Nanobody substitutions against a ChrR-like cupin domain

This site asks a binder to satisfy opposite charges at close quarters while also covering nonpolar side chains. It belongs to a ChrR-like cupin domain-containing protein from unclassified Candidatus Rokubacteria, and combines strands rich in arginine with a loop rich in acidic residues. No affinities were measured for these designs; every structure and outcome is a computed prediction.

Target sequence: MIPAPVSLFVNAGDVAWTERRPGVSLKVLWEDPDGRHKAMLMRYAPGATIPRHRHLGDEQIFVLEGSVADDTGVCTAGNYARRPPGCLHSVVSETGALVFAVTSGPTEVL

Starting nanobody: DVQLQESGGGLVQAGGSLRLSCAASGSDADDLDIGWWRQAPGKEREFVARINLLGIIYLADSVKGRFTISIDSAENTLALQMNRLKPEDTAVYYCFAMDESEYWGQGTQVTVSS

Computed backbone of the complex, before any changes:
């Protein structure tokens, strides 16, 4: 017998940070078994960057603290940004940031 | 830059076993979200197994109880132990790793005869 789906509750304080690159860390709150759909927290140290990349899936972010920017704009705390498939950019957080992100596919580093 | 090379594929009778290996270079396998996908003729690639950055193991429902995934840190390799193989497991098996990008090996053929 397969039980019915239920809510997933996660206390973010119980999830470990994993560093992905200098100054950028992740907490995966939930992921599909194949790892292509994720909900996560991202933490940027001041001045941290993500090199130029193209999104192959959708990324939605909500900034909890600080800000993140690319060459077309800045997303500050309390605000939302969406990177649709095909979006090509690099990201910088001059101030540092804490960001909630939901992704449905990988990126391609150029 | 991460590079992945599979080995260990071959022909095996139904009910038999195979062990696939994936040699990683450019990064320690222990530091990767790394796993296996497969593609049968005429079908899309499908997820098989992976170990995430926290060491949590995920297996596709179709292989649970039959396949085991592990990392050999000394050899810097990812292994897939495949037991009780079925004809439906016939596919090209790809080693796969991800960070913000995806990295794929060239694939190794597994053929399960009845």
């Amino acid at each position: 017998m397969i039980p019915a789906p239920v809510s997933l509750f996660v206390n973010a304080g119980d999830v470990a940070w994993t560093e992905r690159r200098p100054g950028v860390s992740l907490k995966v709150l939930w992921e599909d078994p194949d790892g292509r759909h994720k909900a996560m927290l991202m933490r940027y140290a001041p001045g941290a960057t993500i090199p130029r990349h193209r999104h192959l899936g959708d990324e939605q972010i909500f900034v909890l603290e600080g800000s993140v920017a690319d060459d077309t704009g800045v997303c500050t705390a309390g605000n939302y940004a969406r990177r649709p498939p095909g979006c090509l950019h690099s990201v910088v957080s001059e101030t540092g940031a804490l960001v909630f992100a939901v992704t449905s596919g990988p990126t391609e580093v150029l | 830059d991460v590079q992945l090379q599979e080995s260990g594929g071959g022909l095996v009778q139904a009910g038999g076993s195979l062990r696939l290996s994936c040699a990683a270079s450019g990064s320690d396998a222990d530091d990767l979200d790394i796993g296996w996908w497969r593609q049968a003729p005429g079908k899309e690639r499908e997820f098989v197994a992976r170990i995430n950055l926290l060491g949590i193991i995920y297996l596709a429902d179709s292989v649970k109880g039959r396949f085991t995934i592990s990392i050999d840190s000394a050899e810097n390799t990812l292994a897939l132990q495949m037991n009780r193989l079925k004809p439906e497991d016939t596919a090209v098996y790809y080693c796969f790793a991800m960070d913000e990008s995806e990295y794929w090996g060239q694939g190794t053929q597994v053929t399960v005869s009845s």

Numbering runs sequentially along each chain rather than by an antibody scheme. Initially, the nanobody's framework residues Trp37 and Phe47 lay against the target's 32–36 loop, CDR2 gathered around target Glu31, and acidic CDR3 side chains paired with target arginines. Each trial altered the nanobody and was compared with the parent sequence, the best design up to that point.

Trial 1. Leu53Phe in CDR2 was combined with Ser101Gln in CDR3. The leucine had rested on target Thr18, and the serine had hydrogen-bonded to the backbone of target Val109. The variant was a better predicted binder and became the parent sequence. Phe53 spread across target Thr18, Arg20, Leu26 and Val28, while Gln101 kept the hydrogen bond and added packing against target Glu108 and Val109. The backbone of nanobody Asp31 also bonded to target Arg20, though nanobody Met98 loosened from target Gly35. A broad ring plausibly suited the partly nonpolar strand surface, but either substitution could have contributed.

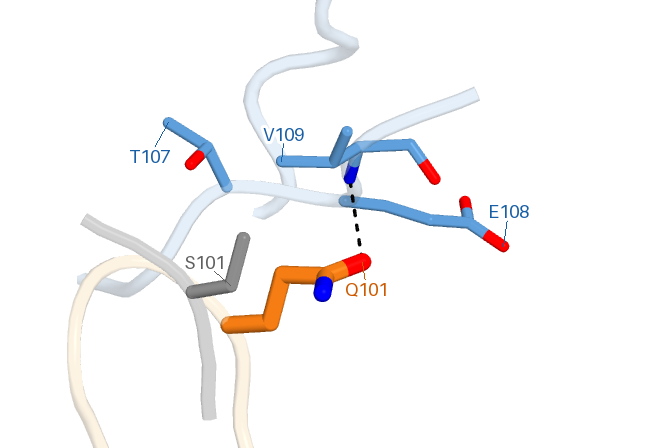
Ser101Gln beside target Thr107, Glu108 and Val109, with the old side chain gray, the new one orange and target residues blue. The close-ups each come from a single predicted structure, whose polar contacts are dashed; the description keeps to bonds found in a majority of the models.

Trial 2. Glu100Tyr and Glu102Gly removed two CDR3 charges. Glu100 had formed a salt bridge with target Arg21 and backbone hydrogen bonds with Thr107; Glu102 had paired with target Arg36 and packed against Pro106. Predicted binding was greatly reduced. Tyr100 still contacted Arg21, and both positions made backbone bonds to Thr107, which apparently did not compensate for two lost salt bridges and the proline contact.

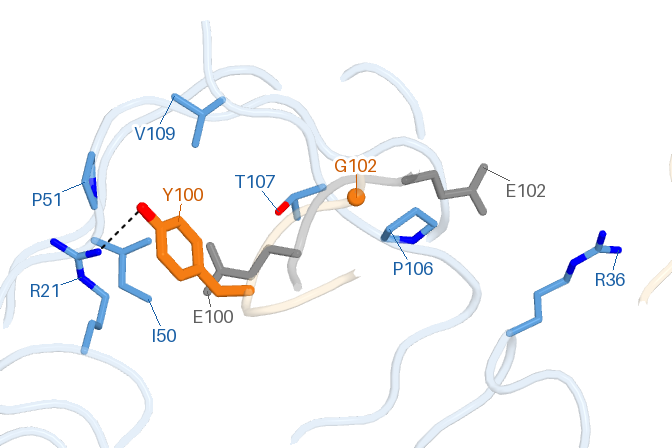
Glu100Tyr and Glu102Gly with target Arg21, Arg36, Pro106 and Thr107.

Trial 3. Glu100Ser, Gln101Arg and Glu102Asn replaced the same glutamates and the intervening glutamine, which lay on target Glu108 and Val109. The set was predicted to be highly damaging, and the complex could not be modelled reliably. Removing two negative charges and adding a positive one probably made the loop a poor partner for the target's arginines.

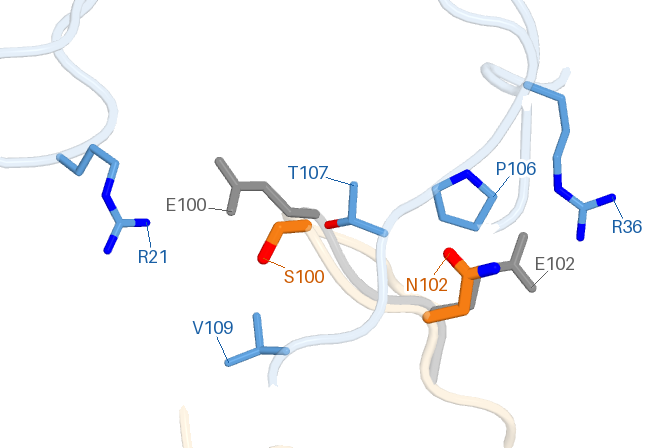
Glu100Ser and Glu102Asn, laid onto the parent's pose, with target Arg21, Arg36 and Thr107.

Trial 4. Arg50Ile, Phe53Arg and Leu54Asn were introduced in CDR2. Arg50 had formed a salt bridge with target Glu31 and hydrogen bonds to the backbone of target Asp32, Pro33 and Asp34. Phe53 had covered the strand patch, and Leu54 had grazed target Thr18. This was a far poorer predicted binder, with no dependable binding orientation. Isoleucine cannot supply the arginine's polar network, although the other substitutions may have shared responsibility.

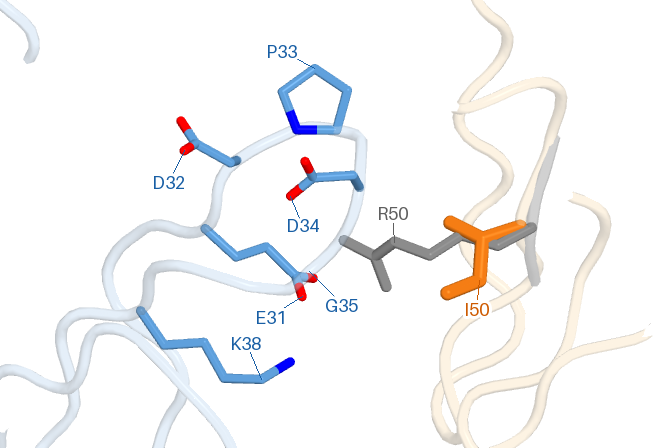
Arg50Ile, superimposed on the parent's pose, beside target Glu31, Asp32, Pro33 and Asp34.

Trial 5. Arg50Gly and Phe53Arg again replaced the side chains facing target Glu31 and the Leu26–Val28 patch. They were predicted to destabilize the complex severely, leaving its geometry uncertain. Besides the loss of the Arg50 network, a positive charge at 53 would presumably have sat badly beside target Arg20.

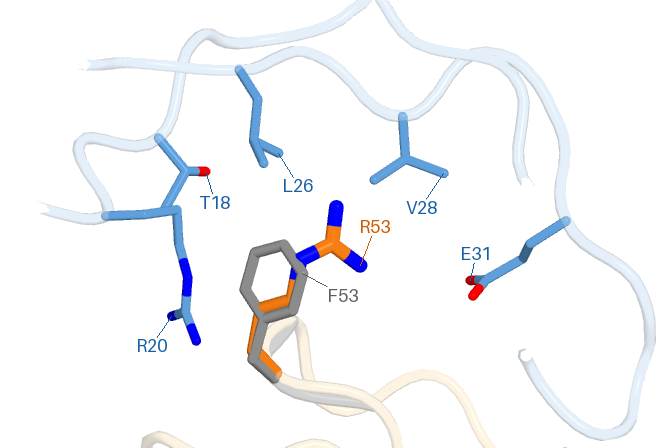
Phe53Arg, placed in the parent's pose, with target Thr18, Arg20, Leu26 and Val28.

Trial 6. Arg50Gly was paired with Phe96Tyr, at the base of CDR3, where the phenylalanine had only brushed target Arg36. Predicted binding fell sharply, again without a trustworthy structure. Since Phe53 was intact this time, suspicion fell on the loss of Arg50 and its bonds to the acidic loop, though the tyrosine could not be excluded.

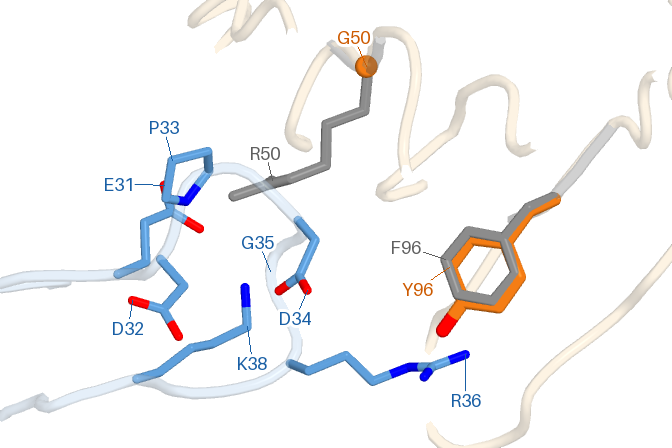
Arg50Gly and Phe96Tyr, overlaid on the parent's pose, with target Glu31 through Arg36 and Lys38.

Trial 7. Glu100Leu alone removed the carboxylate paired with target Arg21. Predicted binding was essentially unchanged, and the parent sequence was retained. Leu100 preserved the backbone bonds to target Thr107 and packed against Val109, so nonpolar contact seemed to offset the salt bridge. This suggested that the losses in trials 2 and 3 involved more than that one ion pair.

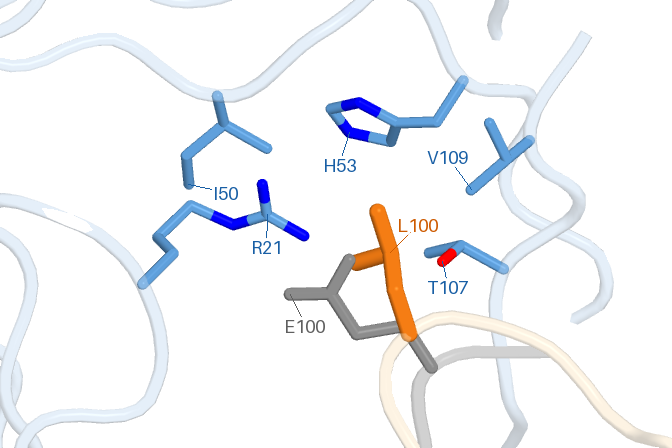
Glu100Leu with target Arg21, Ile50, His53, Thr107 and Val109.

Trial 8. Asp99Thr altered a CDR3 residue that had paired with target Arg20 in the starting design but now scarcely reached it. The substitution was predicted to be deleterious. Thr99 made no persistent target contact, and nanobody Gln101 lost its packing on target Val109. The aspartate may have helped through loop shape or longer-range attraction; the direct contacts explained little.

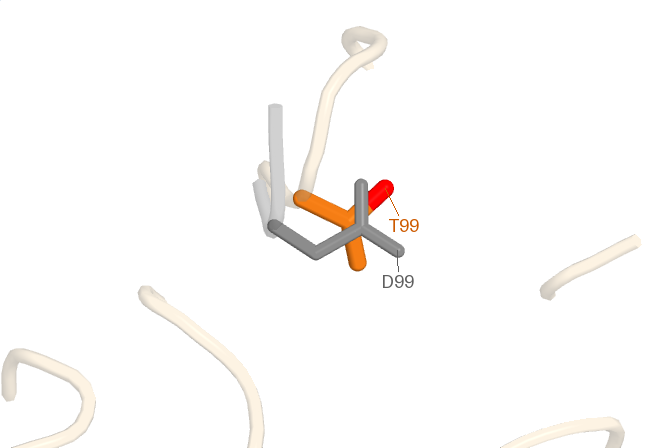
Asp99Thr, with no target residue close enough to be drawn.

Trial 9. Met98Ser, Glu100Leu and Gln101Gly were made together. Met98 had lightly touched target Gly35, Lys38 and Pro106, Glu100 had paired with target Arg21, and Gln101 had lain along target Glu108 and Val109. Predicted binding was greatly improved, and all three were carried into the parent sequence. Ser98 and Gly101 made little or no contact, but Leu100 now nestled among target Ile50, Pro51, His53 and Val109 while keeping a backbone bond to Thr107. Because leucine alone had been neutral, the gain required one or both smaller neighbours, which perhaps let the loop seat it in this largely nonpolar cluster.

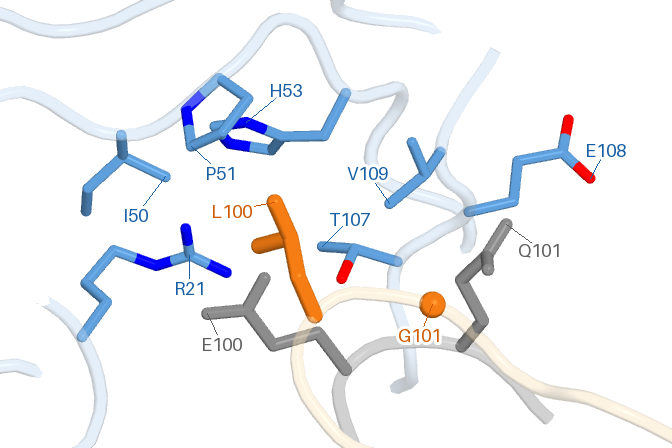
Glu100Leu and Gln101Gly with target Ile50, Pro51, His53, Thr107 and Val109.

Trial 10. Leu54Ser replaced a CDR2 side chain that skimmed target Thr18 and Val28. It was predicted to be neutral and was not adopted. Ser54 hydrogen-bonded to Thr18, but a bond at the rim of an interface probably gains little over one to water.

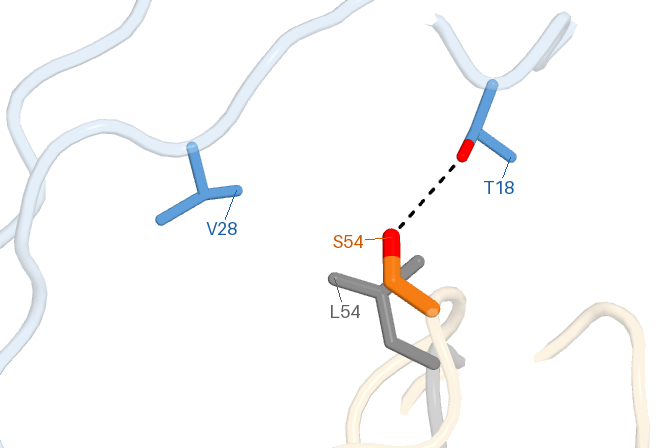
Leu54Ser beside target Thr18 and Val28.

Trial 11. Phe53Asp and Leu100Phe changed the residues covering the target's strand patch and its Ile50 cluster, respectively. The result was a much poorer predicted binder. Asp53 gained a salt bridge with target Arg20 but gave up the ring's packing, and nanobody Asp31 lost its backbone bond to that arginine. Phe100 lay on target Arg20 and Arg21 instead of in the cluster, perhaps because it fitted there less well. Either loss of nonpolar packing could have been costly.

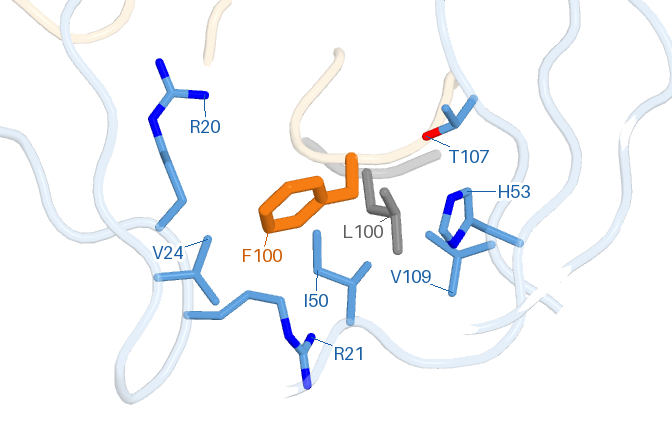
Leu100Phe with target Arg20, Arg21, Ile50, His53 and Val109.

Trial 12. Asp28Thr and Asp30Ser, at CDR1 positions without lasting target contacts, accompanied Leu54Ser at the edge of target Thr18 and Val28. The combination was predicted to be tolerated, with no clear gain, so the parent sequence stood. Ser54 again bonded to Thr18, while the CDR1 replacements stayed clear of the target, suggesting that those two charges mattered little.

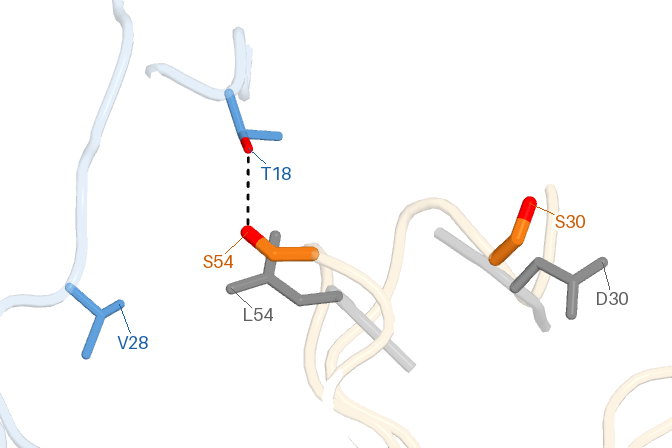
Leu54Ser and Asp30Ser with target Thr18 and Val28.

Trial 13. Phe96Val shrank a CDR3 side chain that had no steady contact with the target. It was predicted to be beneficial and joined the parent sequence. Val96 made no steady contact either, but nanobody Glu102 gained a backbone-to-backbone hydrogen bond with target Thr107. The effect was presumably indirect, with the smaller, strand-favoring valine adjusting how CDR3 lay.

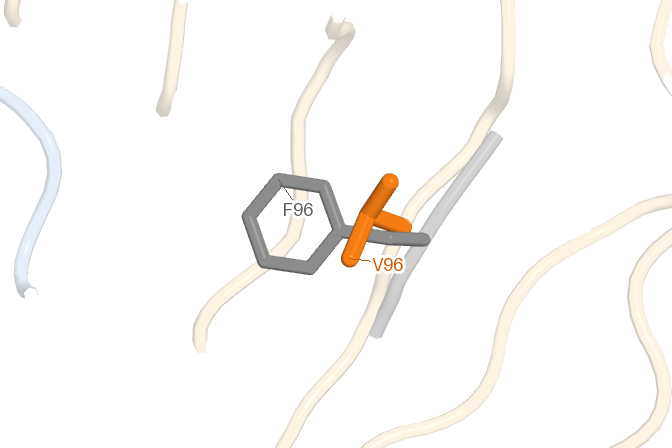
Phe96Val, with no target residue near enough to show.

Trial 14. Arg50Tyr, Tyr58Asn and Glu102Asp altered three contacting residues. Arg50 and Tyr58 had both engaged target Glu31 and Pro33, while Glu102 had contacted target Arg36, Pro106 and Thr107. The substitutions were predicted to be strongly deleterious, and no reliable arrangement emerged. The result fitted the earlier replacements of Arg50, but losing the ring at 58 or shortening the acid at 102 might also have hurt.

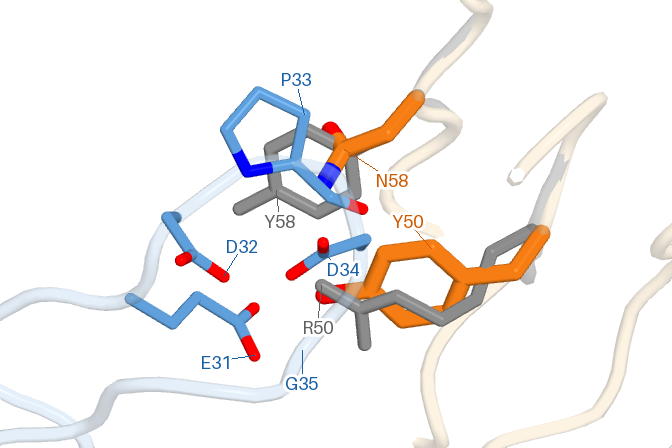
Arg50Tyr and Tyr58Asn, laid onto the parent's pose, with target Glu31 through Gly35.

Trial 15. Phe53Leu and Leu100Glu restored the starting residues at the target's strand patch and Ile50 cluster. Predicted binding dropped steeply. Leu53 reached target Thr18 and Arg20 but not Leu26 or Val28, and Glu100 left the cluster to pair with target Arg21. The recovered salt bridge apparently could not repay the packing lost at the two sites.

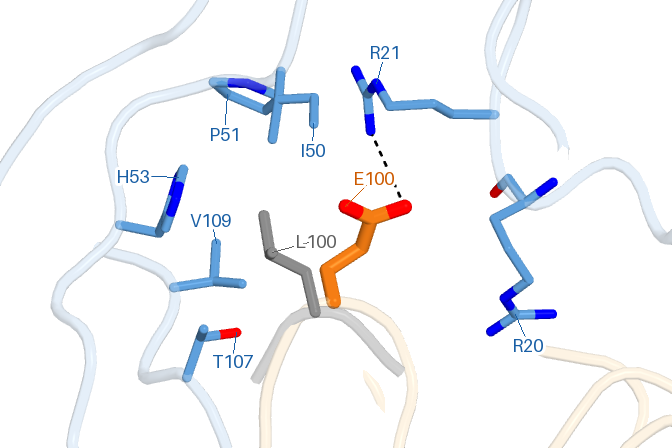
Leu100Glu with target Arg21, Ile50, Pro51, His53 and Val109.

Trial 16. Tyr58Phe removed the hydroxyl from a CDR2 residue that hydrogen-bonded to target Glu31 and packed against Glu31 and Pro33. Predicted binding stayed about level, and the tyrosine was kept. Phe58 preserved the packing, implying that the hydrogen bond was dispensable.

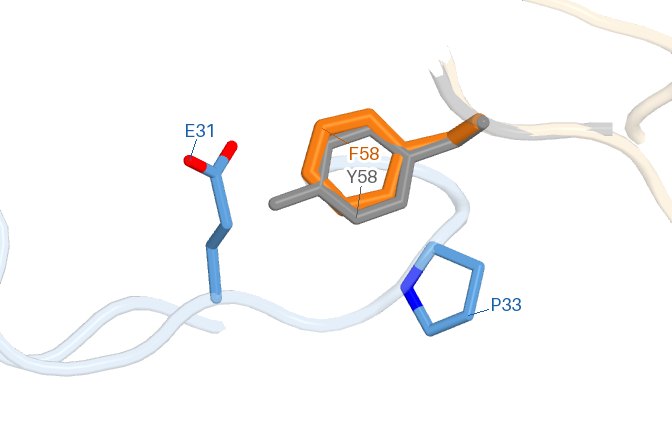
Tyr58Phe beside target Glu31 and Pro33.

Trial 17. Asp33Gln in CDR1 was combined with Gly101Ala in CDR3. Asp33 had paired with target Lys38 despite lying near the like-charged target Glu31, and Gly101 had just brushed target residues 107–109. The pair was predicted to destabilize the complex greatly. Gln33 lost the salt bridge and made only glancing contacts, while Ala101 packed on target Val109. Nanobody Leu100 lost target Pro51 and picked up Arg21, and nanobody Phe53 lost target Leu26. The missing charge, a methyl group displacing CDR3, or both could have been responsible.

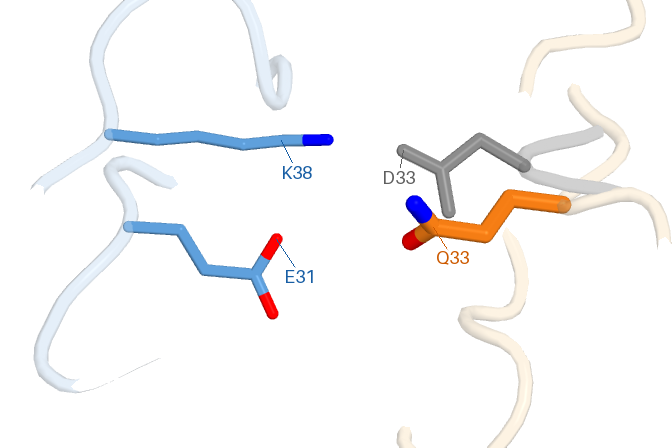
Asp33Gln with target Glu31 and Lys38.

The best design was that of trial 13, a far better predicted binder than the start, with a confidently modelled interface. It carried Leu53Phe, Phe96Val, Met98Ser, Glu100Leu and Ser101Gly.

Final nanobody: DVQLQESGGGLVQAGGSLRLSCAASGSDADDLDIGWWRQAPGKEREFVARINFLGIIYLADSVKGRFTISIDSAENTLALQMNRLKPEDTAVYYCVASDLGEYWGQGTQVTVSS

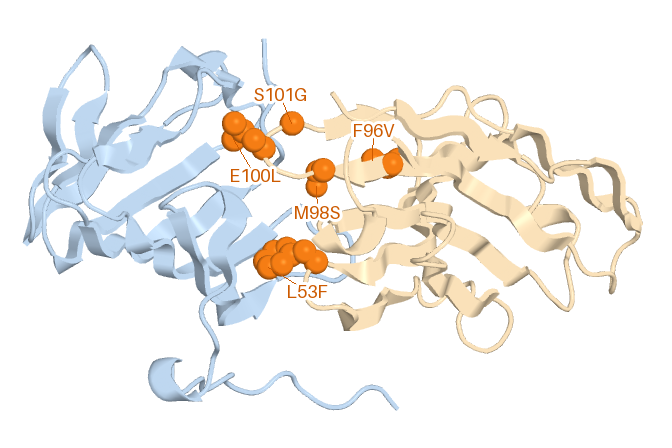
The final complex, with the target pale blue, the nanobody pale orange and side chains differing from the start as orange spheres.

The predictions favored two nonpolar anchors on the nanobody: an aromatic ring at 53 across target Thr18, Arg20, Leu26 and Val28, and leucine at 100 against target Ile50, Pro51, His53 and Val109. Leucine paid off only with the smaller neighbours Ser98 and Gly101, and valine was preferred to phenylalanine at 96. Nanobody Trp37, Phe47 and a ring at 58 covered the target's acidic loop, while CDR3 backbone groups bonded to target Thr107.

The predictions also favored keeping nanobody Arg50 against target Glu31 and the adjoining backbone, Asp33 against target Lys38, and Glu102 against target Arg36, although none was replaced alone. Asp99 was preferred to threonine despite its slight contact. Nanobody positions 28, 30 and 54, and the hydroxyl at 58, had latitude. The changes to avoid, on these predictions, were stripping CDR3 of its acids, replacing Arg50, and trading the nonpolar anchors for salt bridges to the target's arginines.